The target is the damage-inducible protein DinB from Bacillales: MSGFQWCEQLKEDELLKKRTGGAGSILHTLLHIADVEYSWIRAIQGLGDTIVDFEEYRSLTEARQLSDSFRKDIRSYFAEGLIAASDFTVSVPWDDEDFSKNEILHHIIAHEIHHIGQLSVWARELGLAPVSANFLGRDL

The starting design is a 66-residue minibinder: NNEESILRDDQLHQQMKAAEAEFIRVYADDDMDAEERDEELLEIVLEDMDLKDALHDELEIIIANQ

Structure prediction before any mutation:
């Protein structure tokens, strides 16, 4: 196994490492944020839900590409005026409840803040780990 | 480096909390025209999405340093 392949395996292991909270790992939590954001925006549009198989993703690059693809659609909906400014009632395909558009938009923001908080804790744990920096005294 | 990236993650998280606080403030503004208020709420959501993209970049840096 080359040094490059070894480094990529380490990144994958850390991203998929099972953790308490969130969607169970850093990578799955990033995917979950993107999935929830897109599903709710599509519901506002009256569009069908999309299904993401989290097990198909193993890298930050793949998660970024998925998020960027969803964000391109979301921004297009806003730019084309396909999301009306005035509030209205939205029915979602996964629940019997109706929500207002503005309640959904608030939920998206709050959901992201919650999971960003979890990601920040995990990022701090990674950055505070005494990697070889403590042995060399340079990266603290 | 890891310390610098951790500090930026905290700053981005605080900026996202500020975006939610602004969303709530605008949502509750009884004096604002409803259409103008609702347009502002949409723009806050788009700005919040940009903040999340910045956090993704910081996480790439942190993971790469492992």
């Amino acid at each position: 196994m080359s040094g490059f392949q070894w480094c990529e395996q380490l990144k994958e292991d850390e991203l998929l490492k099972k953790r308490t909270g969130g969607a169970g790992s850093i990578l799955h939590t990033l995917l979950h944020i993107a999935d929830v954001e897109y599903s709710w925006i599509r519901a506002i549009q009256g569009l069908g839900d999309t299904i993401v198989d989290f097990e198909e993703y193993r890298s930050l690059t793949e998660a970024r590409q998925l998020s960027d693809s969803f964000r391109k659609d979301i921004r297009s909906y806003f730019a084309e005026g396909l999301i009306a400014a005035s509030d209205f009632t939205v029915s979602v395909p996964w629940d019997d409840e109706d929500f207002s558009k503005n309640e959904i938009l608030h939920h998206i923001i709050a959901h992201e803040i919650h999971h960003i908080g979890q990601l920040s804790v995990w990022a701090r744990e990674l950055g505070l780990a005494p990697v070889s920096a403590n042995f060399l005294g340079r990266d603290l | 480096n890891n310390e610098e990236s951790i500090l930026r993650d905290d700053q981005l998280h605080q900026q996202m909390k500020a975006a939610e606080a602004e969303f709530i403030r605008v949502y509750a503004d009884d004096d604002m025209d409803a259409e103008e208020r609702d347009e502002e709420l949409l723009e806050i959501v788009l700005e919040d999405m940009d903040l999340k993209d910045a956090l993704h970049d910081e996480l790439e840096i942190i993971i790469a340093n492992q």

The site on DinB is mostly helical, and the binder lays two helices across it. Binder helix 1 follows the target from Asn102 to Gly127, passing over Leu105, His106, Ile109, Ile113 and Ile116. Binder helix 2 runs from the target loop around Ser86, across Phe78 and Ile74, and on to Leu30 and Leu60. Charged target residues lie along this second route, among them Arg64, Arg71, Arg75, Glu37 and Glu112. All structures and binding effects described here are computed predictions, and none has been measured.

Each mutant is compared with the baseline, the best design up to that point, which at first is the starting design. The first mutant changes Asp10 to Gln in binder helix 1, and its predicted binding is about the same. Asp10 has no steady partner in the starting complex, and the glutamine only grazes target Arg124. Small shifts elsewhere, including a new hydrogen bond from binder Asp9 to target Ser120, bring no net benefit, and the mutation is not kept.

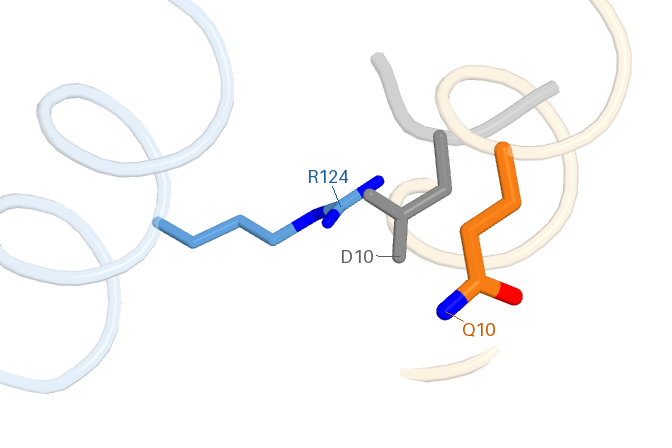
Asp10 to Gln is shown near target Arg124, with the old side chain in gray, the new one in orange and the target's residues in blue. Each close-up shows one of several predicted models, with close polar atoms joined by dashes; the description keeps to bonds found in a majority of the models.

Changing Phe23 to Asn, further along helix 1, makes the design far less likely to bind, by the model. The phenylalanine ring rests against target Leu105, His106 and Ile109, whereas the mutant cannot be placed reliably on the target. A small polar amide is probably a poor cover for this largely hydrophobic patch.

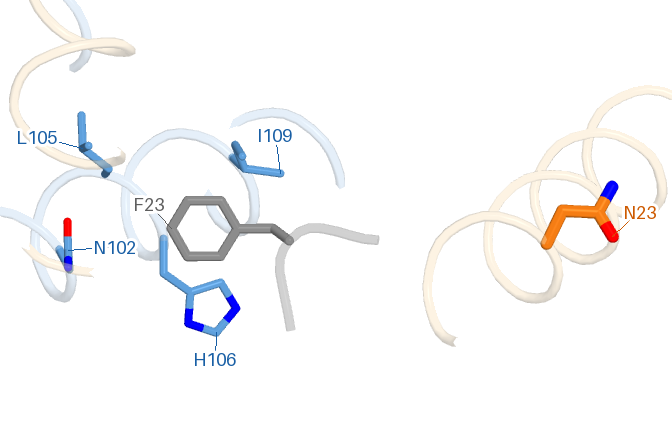
Phe23 to Asn is overlaid on the baseline pose beside target Asn102, Leu105, His106 and Ile109.

In binder helix 2, Leu42 to Glu leaves predicted binding essentially unchanged. The leucine lies against target Phe78, and the glutamate keeps that contact, presumably through the nonpolar carbons of its side chain. The position tolerates a charge but gains nothing from it, so the baseline retains leucine.

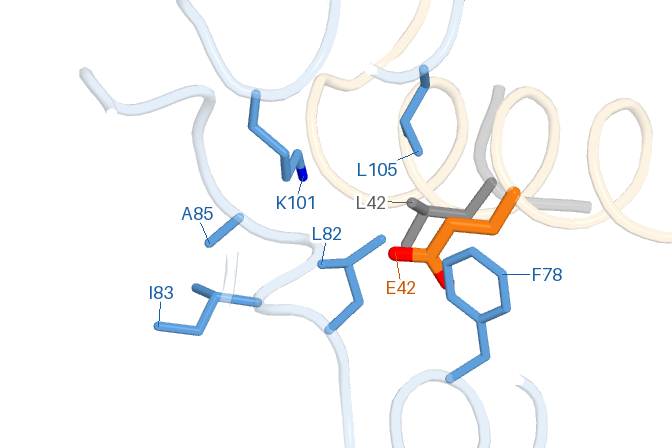
Leu42 to Glu is shown with target Phe78, Ile83, Lys101 and Leu105.

The Phe23 to Met mutant is predicted to bind far more weakly. No dependable complex emerges to show whether methionine could take over the ring's contacts with target Leu105, His106 and Ile109. Since a flexible hydrophobic residue fails here as a polar one does, the patch may need the breadth and rigidity of the ring. Phe23 stays.

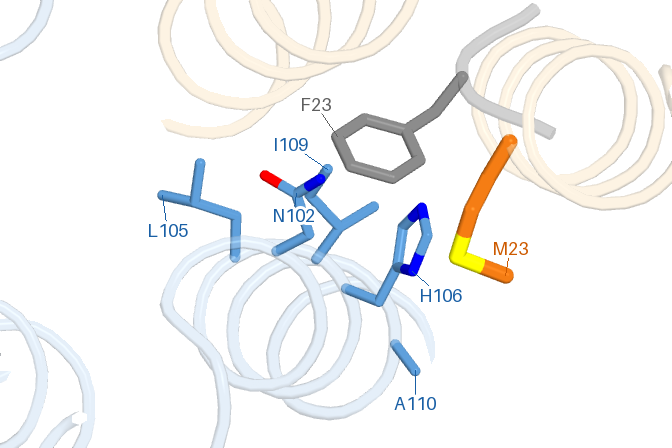
Phe23 to Met is shown with target Asn102, Leu105, His106, Ile109 and Ala110.

Mutating Ile44 to Glu in helix 2 also leaves the design much less likely to bind, by the model. The isoleucine makes only marginal contact with target Ile109, and the mutant has no well-defined binding mode, so direct contacts do not explain a loss this large. Ile44 might support the binder's own packing, and it remains in the baseline.

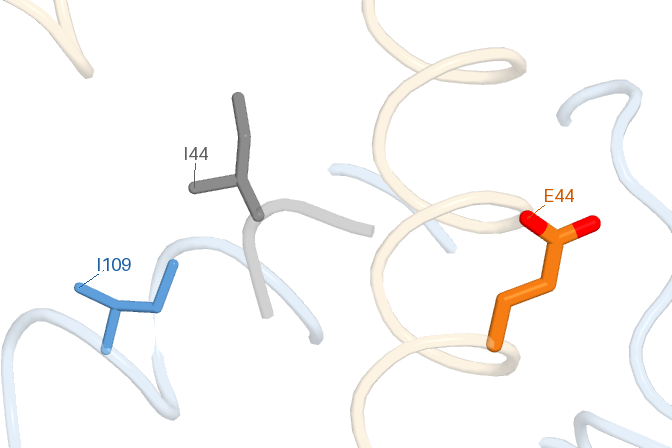
Ile44 to Glu is overlaid on the baseline pose near target Ile109.

With Met49 to Arg, in the middle of helix 2, predicted binding is far weaker. The methionine fits against target Glu37, Arg71 and Ile74, and its backbone forms a hydrogen bond with Arg71. The mutant's placement is too uncertain to assign contacts. Arginine could in principle pair with the target glutamate, but a bulky positive group beside the target's Arg71 and hydrophobic Ile74 probably costs more than it returns.

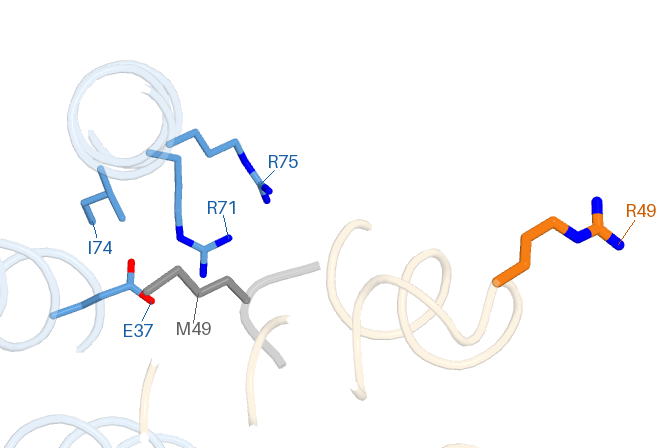
Met49 to Arg is overlaid on the baseline pose among target Glu37, Arg71, Ile74 and Arg75.

At the same position, Met49 to His is much less likely to bind, by the model. Again, no reliable arrangement replaces the methionine's packing against target Glu37, Arg71 and Ile74. Histidine is usually neutral, so charge repulsion alone is unlikely to account for both results. A more consistent reading is that this space favors a slender, flexible, nonpolar side chain, and Met49 is retained.

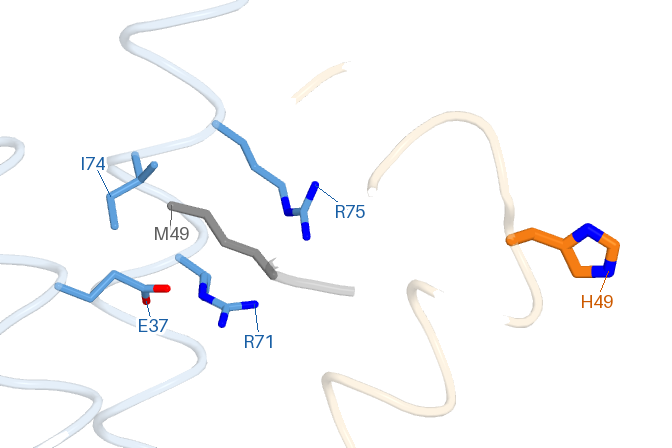
Met49 to His is overlaid on the baseline pose among target Glu37, Arg71, Ile74 and Arg75.

Near the start of helix 2, Arg37 to Thr gives a mutant predicted to bind far more weakly, and it is set aside. The arginine only brushes target Asn102, yet the threonine version finds no convincing position on the target. The contacts leave this unexplained, although threonine's lower tendency to form helices could contribute.

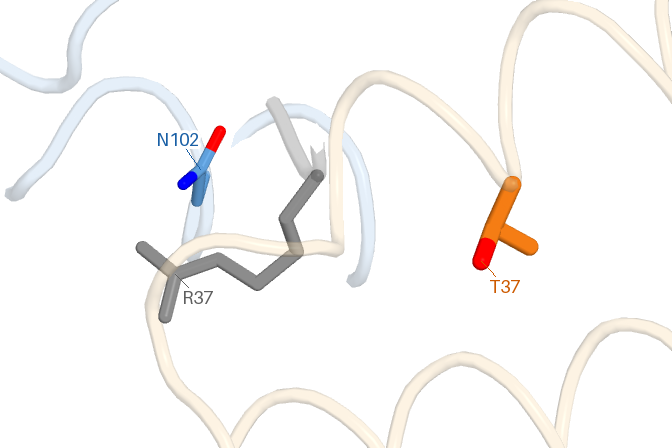
Arg37 to Thr is overlaid on the baseline pose near target Asn102.

One residue along, Asp38 to His makes binding far less likely, by the model. The aspartate sits against target Ala85 and Ser86 and forms hydrogen bonds with target Asn102 and the backbone of Asp87. The mutant yields no trustworthy complex. A compact carboxylate accepts hydrogen bonds well, and the larger ring probably cannot reproduce its fit beside the loop. The starting design is still the baseline.

{FIG-9}Leu42 to Val, which is tried just before the Asp38 mutant and against the same baseline, is predicted to bind about as tightly. Valine keeps the leucine's contact with target Phe78 and also meets Ile83 and Ala84 in the target loop. The added contacts bring no clear advantage, and the mutation is not carried forward.

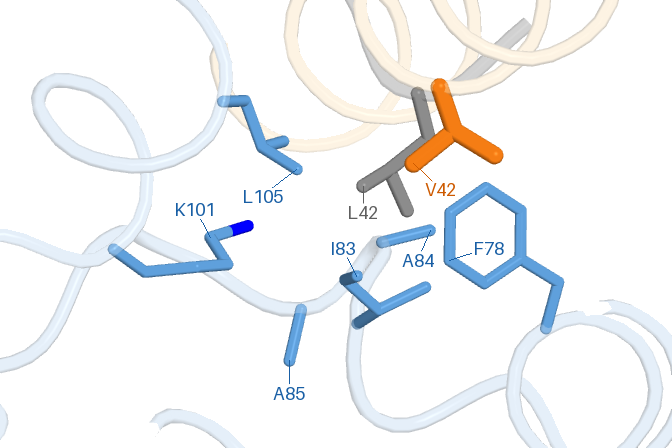
Leu42 to Val is shown with target Phe78, Ile83, Ala84 and Leu105.

Asp38 to His lies only a helical turn from that tolerant position, so its large predicted loss shows how differently binder residues facing the same target loop can respond.

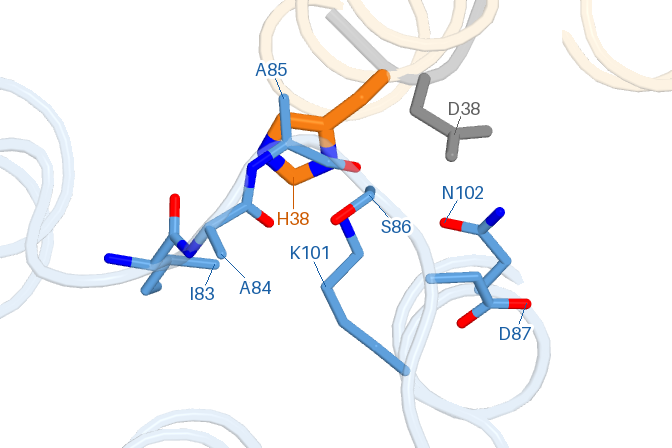
Asp38 to His is overlaid on the baseline pose beside target Ala85, Ser86, Asp87, Lys101 and Asn102.

Changing Asp48 to Val in helix 2 gives a mutant predicted to bind far more tightly. The aspartate lies against hydrophobic target Ile109, with its charge close to the like charge of target Glu112. Valine packs against both residues, so the gain probably comes from removing the repulsion and supplying a nonpolar surface. Nearby, binder Leu42 reaches target Leu105 and binder Val45 reaches Phe78, although binder Asp38 loses its hydrogen bond to Asn102. This mutant becomes the baseline.

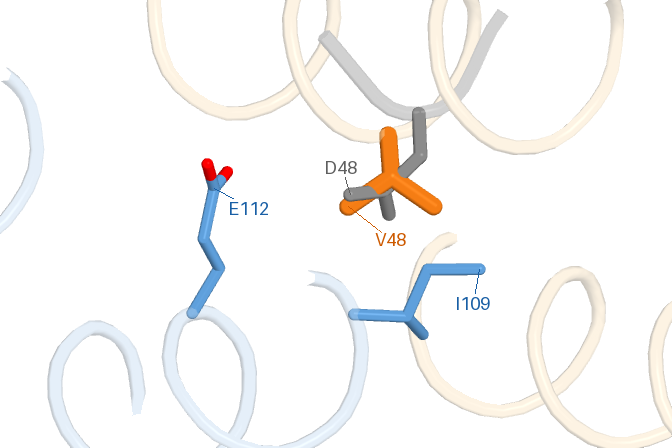
Asp48 to Val is shown with target Ile109 and Glu112.

On that background, Asp10 to Glu makes no appreciable difference to predicted binding. In the new baseline, binder Asp10 forms a salt bridge with target Arg124, and the longer glutamate preserves it. Binder Asp38 picks up hydrogen bonds to target Asn102 and the Asp87 backbone without changing the result, so Asp10 stays.

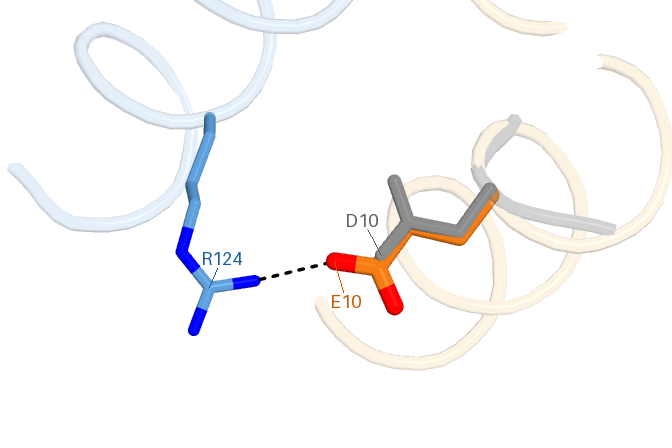
Asp10 to Glu is shown with target Arg124.

The Met16 to Phe mutant, in helix 1, is predicted to bind more weakly and is not kept. Methionine spans target Glu112, Ile113 and Ile116, while phenylalanine touches only the isoleucines. Binder His13 also loses its hydrogen bond to the backbone of target Ile113. The rigid ring may fit this surface less well and disturb its neighbors.

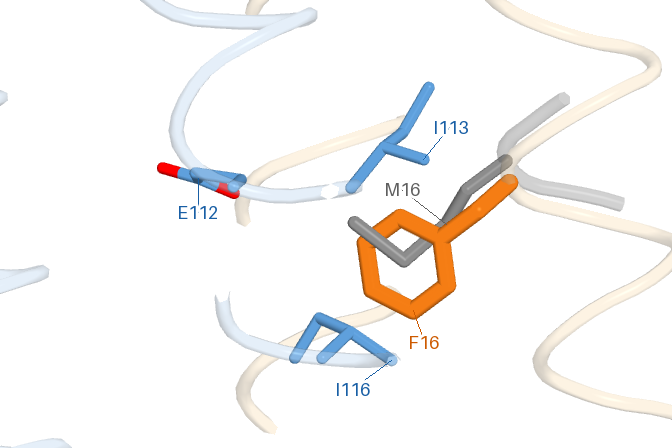
Met16 to Phe is shown with target Glu112, Ile113 and Ile116.

Toward the end of helix 2, Leu59 to Thr makes the design less likely to bind, by the model. Leucine contacts target Leu30 and Ala123, whereas threonine just skims target Ile26. The shorter, more polar side chain probably leaves a hydrophobic space underfilled. Added contacts at binder Asp38 do not make up the difference, and Leu59 is retained.

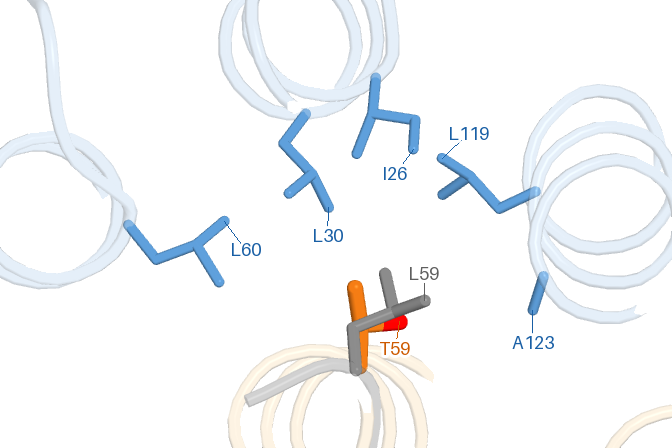
Leu59 to Thr is shown with target Ile26, Leu30, Leu60, Leu119 and Ala123.

Predicted binding holds steady with His56 to Gln, also in helix 2. The histidine touches target Leu30, Leu60, Ala63 and Arg64 and forms a hydrogen bond with the Leu60 backbone. Glutamine keeps only the Leu30 contact, but gains elsewhere, including a salt bridge from binder Glu60 to target Arg64, may compensate. The baseline is unchanged.

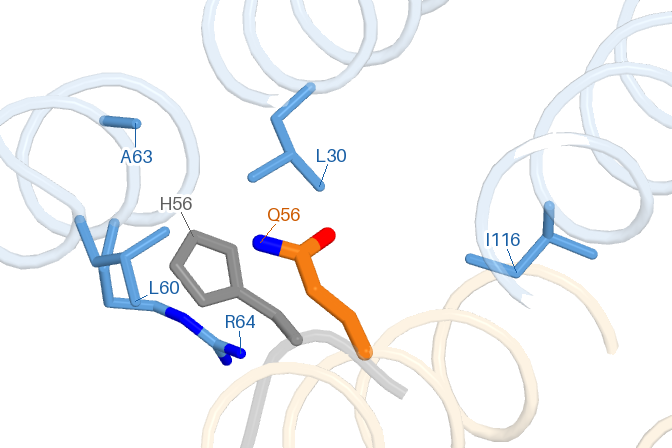
His56 to Gln is shown with target Leu30, Leu60, Ala63, Arg64 and Ile116.

Back in helix 1, Asp9 to Ile is predicted to bind more tightly. The aspartate hardly reaches target Ser120 and Ala123, while isoleucine settles against Ser120. New hydrogen bonds join binder Asp10 to target Ser120 and binder Asn2 to the backbone of target Gly127, though binder Lys52 loses its salt bridge to target Glu37. A nonpolar side chain seems to seat this end of the helix better, and Ile9 joins Val48 in the baseline.

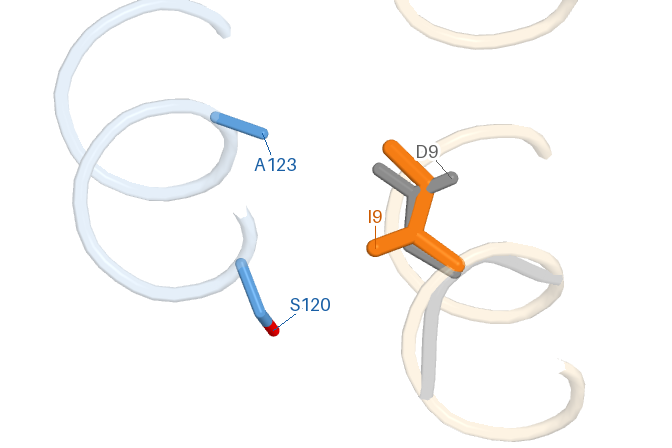
Asp9 to Ile is shown with target Ser120 and Ala123.

The Leu46 to Glu mutant, in helix 2, is about as likely to bind as this baseline, by the model. Leucine lies against target Arg75 and Phe78, and glutamate keeps the Phe78 contact. Binder Lys52 regains its salt bridge to target Glu37, while binder Asp10 loses its links to target Ser120 and Arg124. These changes may offset one another, and the mutation is not adopted.

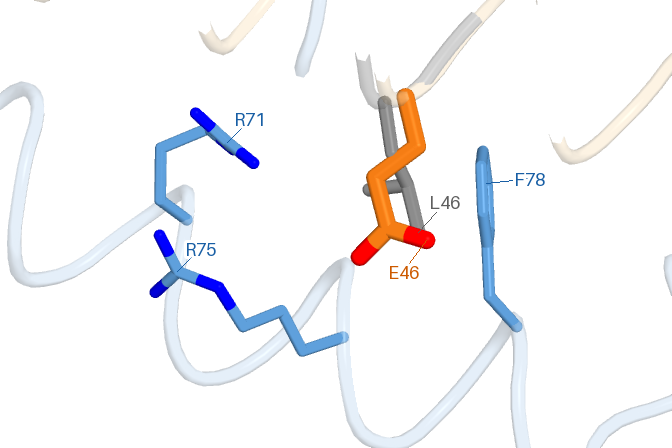
Leu46 to Glu is shown with target Arg71, Arg75 and Phe78.

Shortening Leu42 to Ala leaves predicted binding much as it is. Alanine still meets target Phe78 and Ile83 but gives up the leucine's contact with Leu105. Together with the glutamate and valine mutants, this suggests that the site asks little of this side chain. Leucine stays.

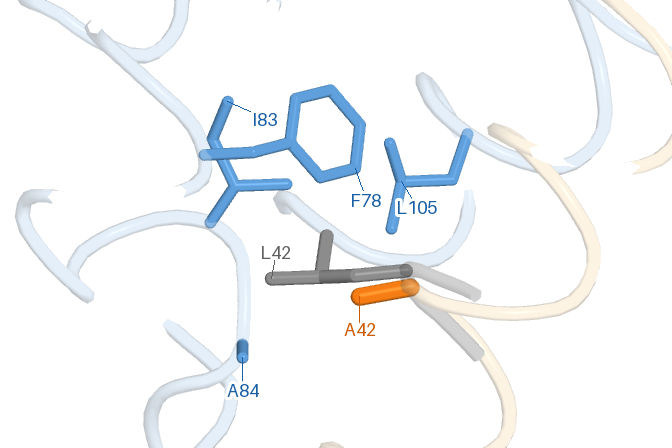
Leu42 to Ala is shown with target Phe78, Ile83, Ala84 and Leu105.

With Lys17 to Phe in helix 1, the design is predicted to bind about equally well. Both side chains rest on target Ile113, so the ring apparently offers little beyond the lysine's hydrocarbon stem. The mutation is not carried forward.

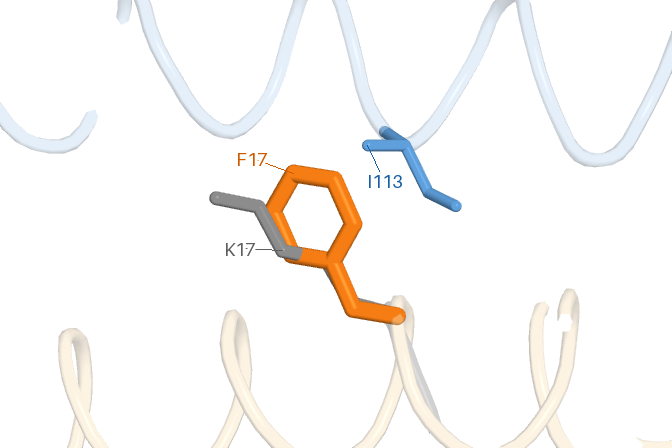
Lys17 to Phe is shown with target Ile113.

The best design overall carries Asp9 to Ile and Asp48 to Val, and is predicted to bind far more tightly than the start: NNEESILRIDQLHQQMKAAEAEFIRVYADDDMDAEERDEELLEIVLEVMDLKDALHDELEIIIANQ

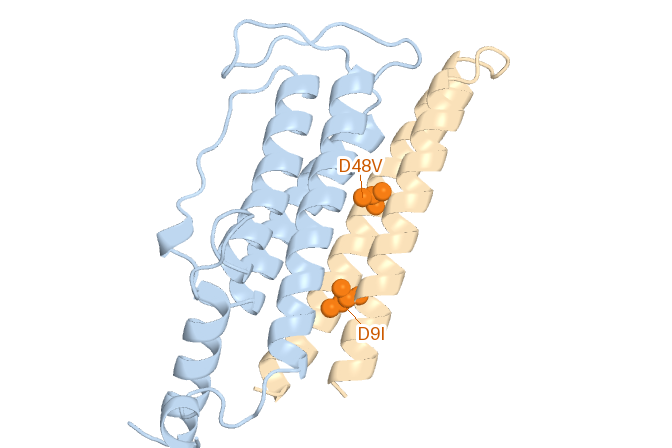
The whole complex is shown with the target in pale blue, the binder in pale orange, and binder Ile9 and Val48 as orange spheres.

For this target, the predictions favor nonpolar side chains of the right shape along both binder helices. They favor an aromatic ring at binder position 23 over target Leu105, His106 and Ile109, flexible methionines at positions 16 and 49, and leucine at 59 against target Leu30. Valine at 48, beside target Ile109 and Glu112, and isoleucine at 9, against target Ser120, are both preferred to aspartate. Binder Asp38 is worth keeping beside the target loop, as are Arg37 and Ile44 despite their slight contacts, though each is judged from a single substitution. Binder positions 10, 17, 42, 46 and 56 tolerate the replacements tried. The predictions argue against a negative charge at 48 next to target Glu112, polar replacements at 23, 44, 49 or 59, and rings in place of either interface methionine.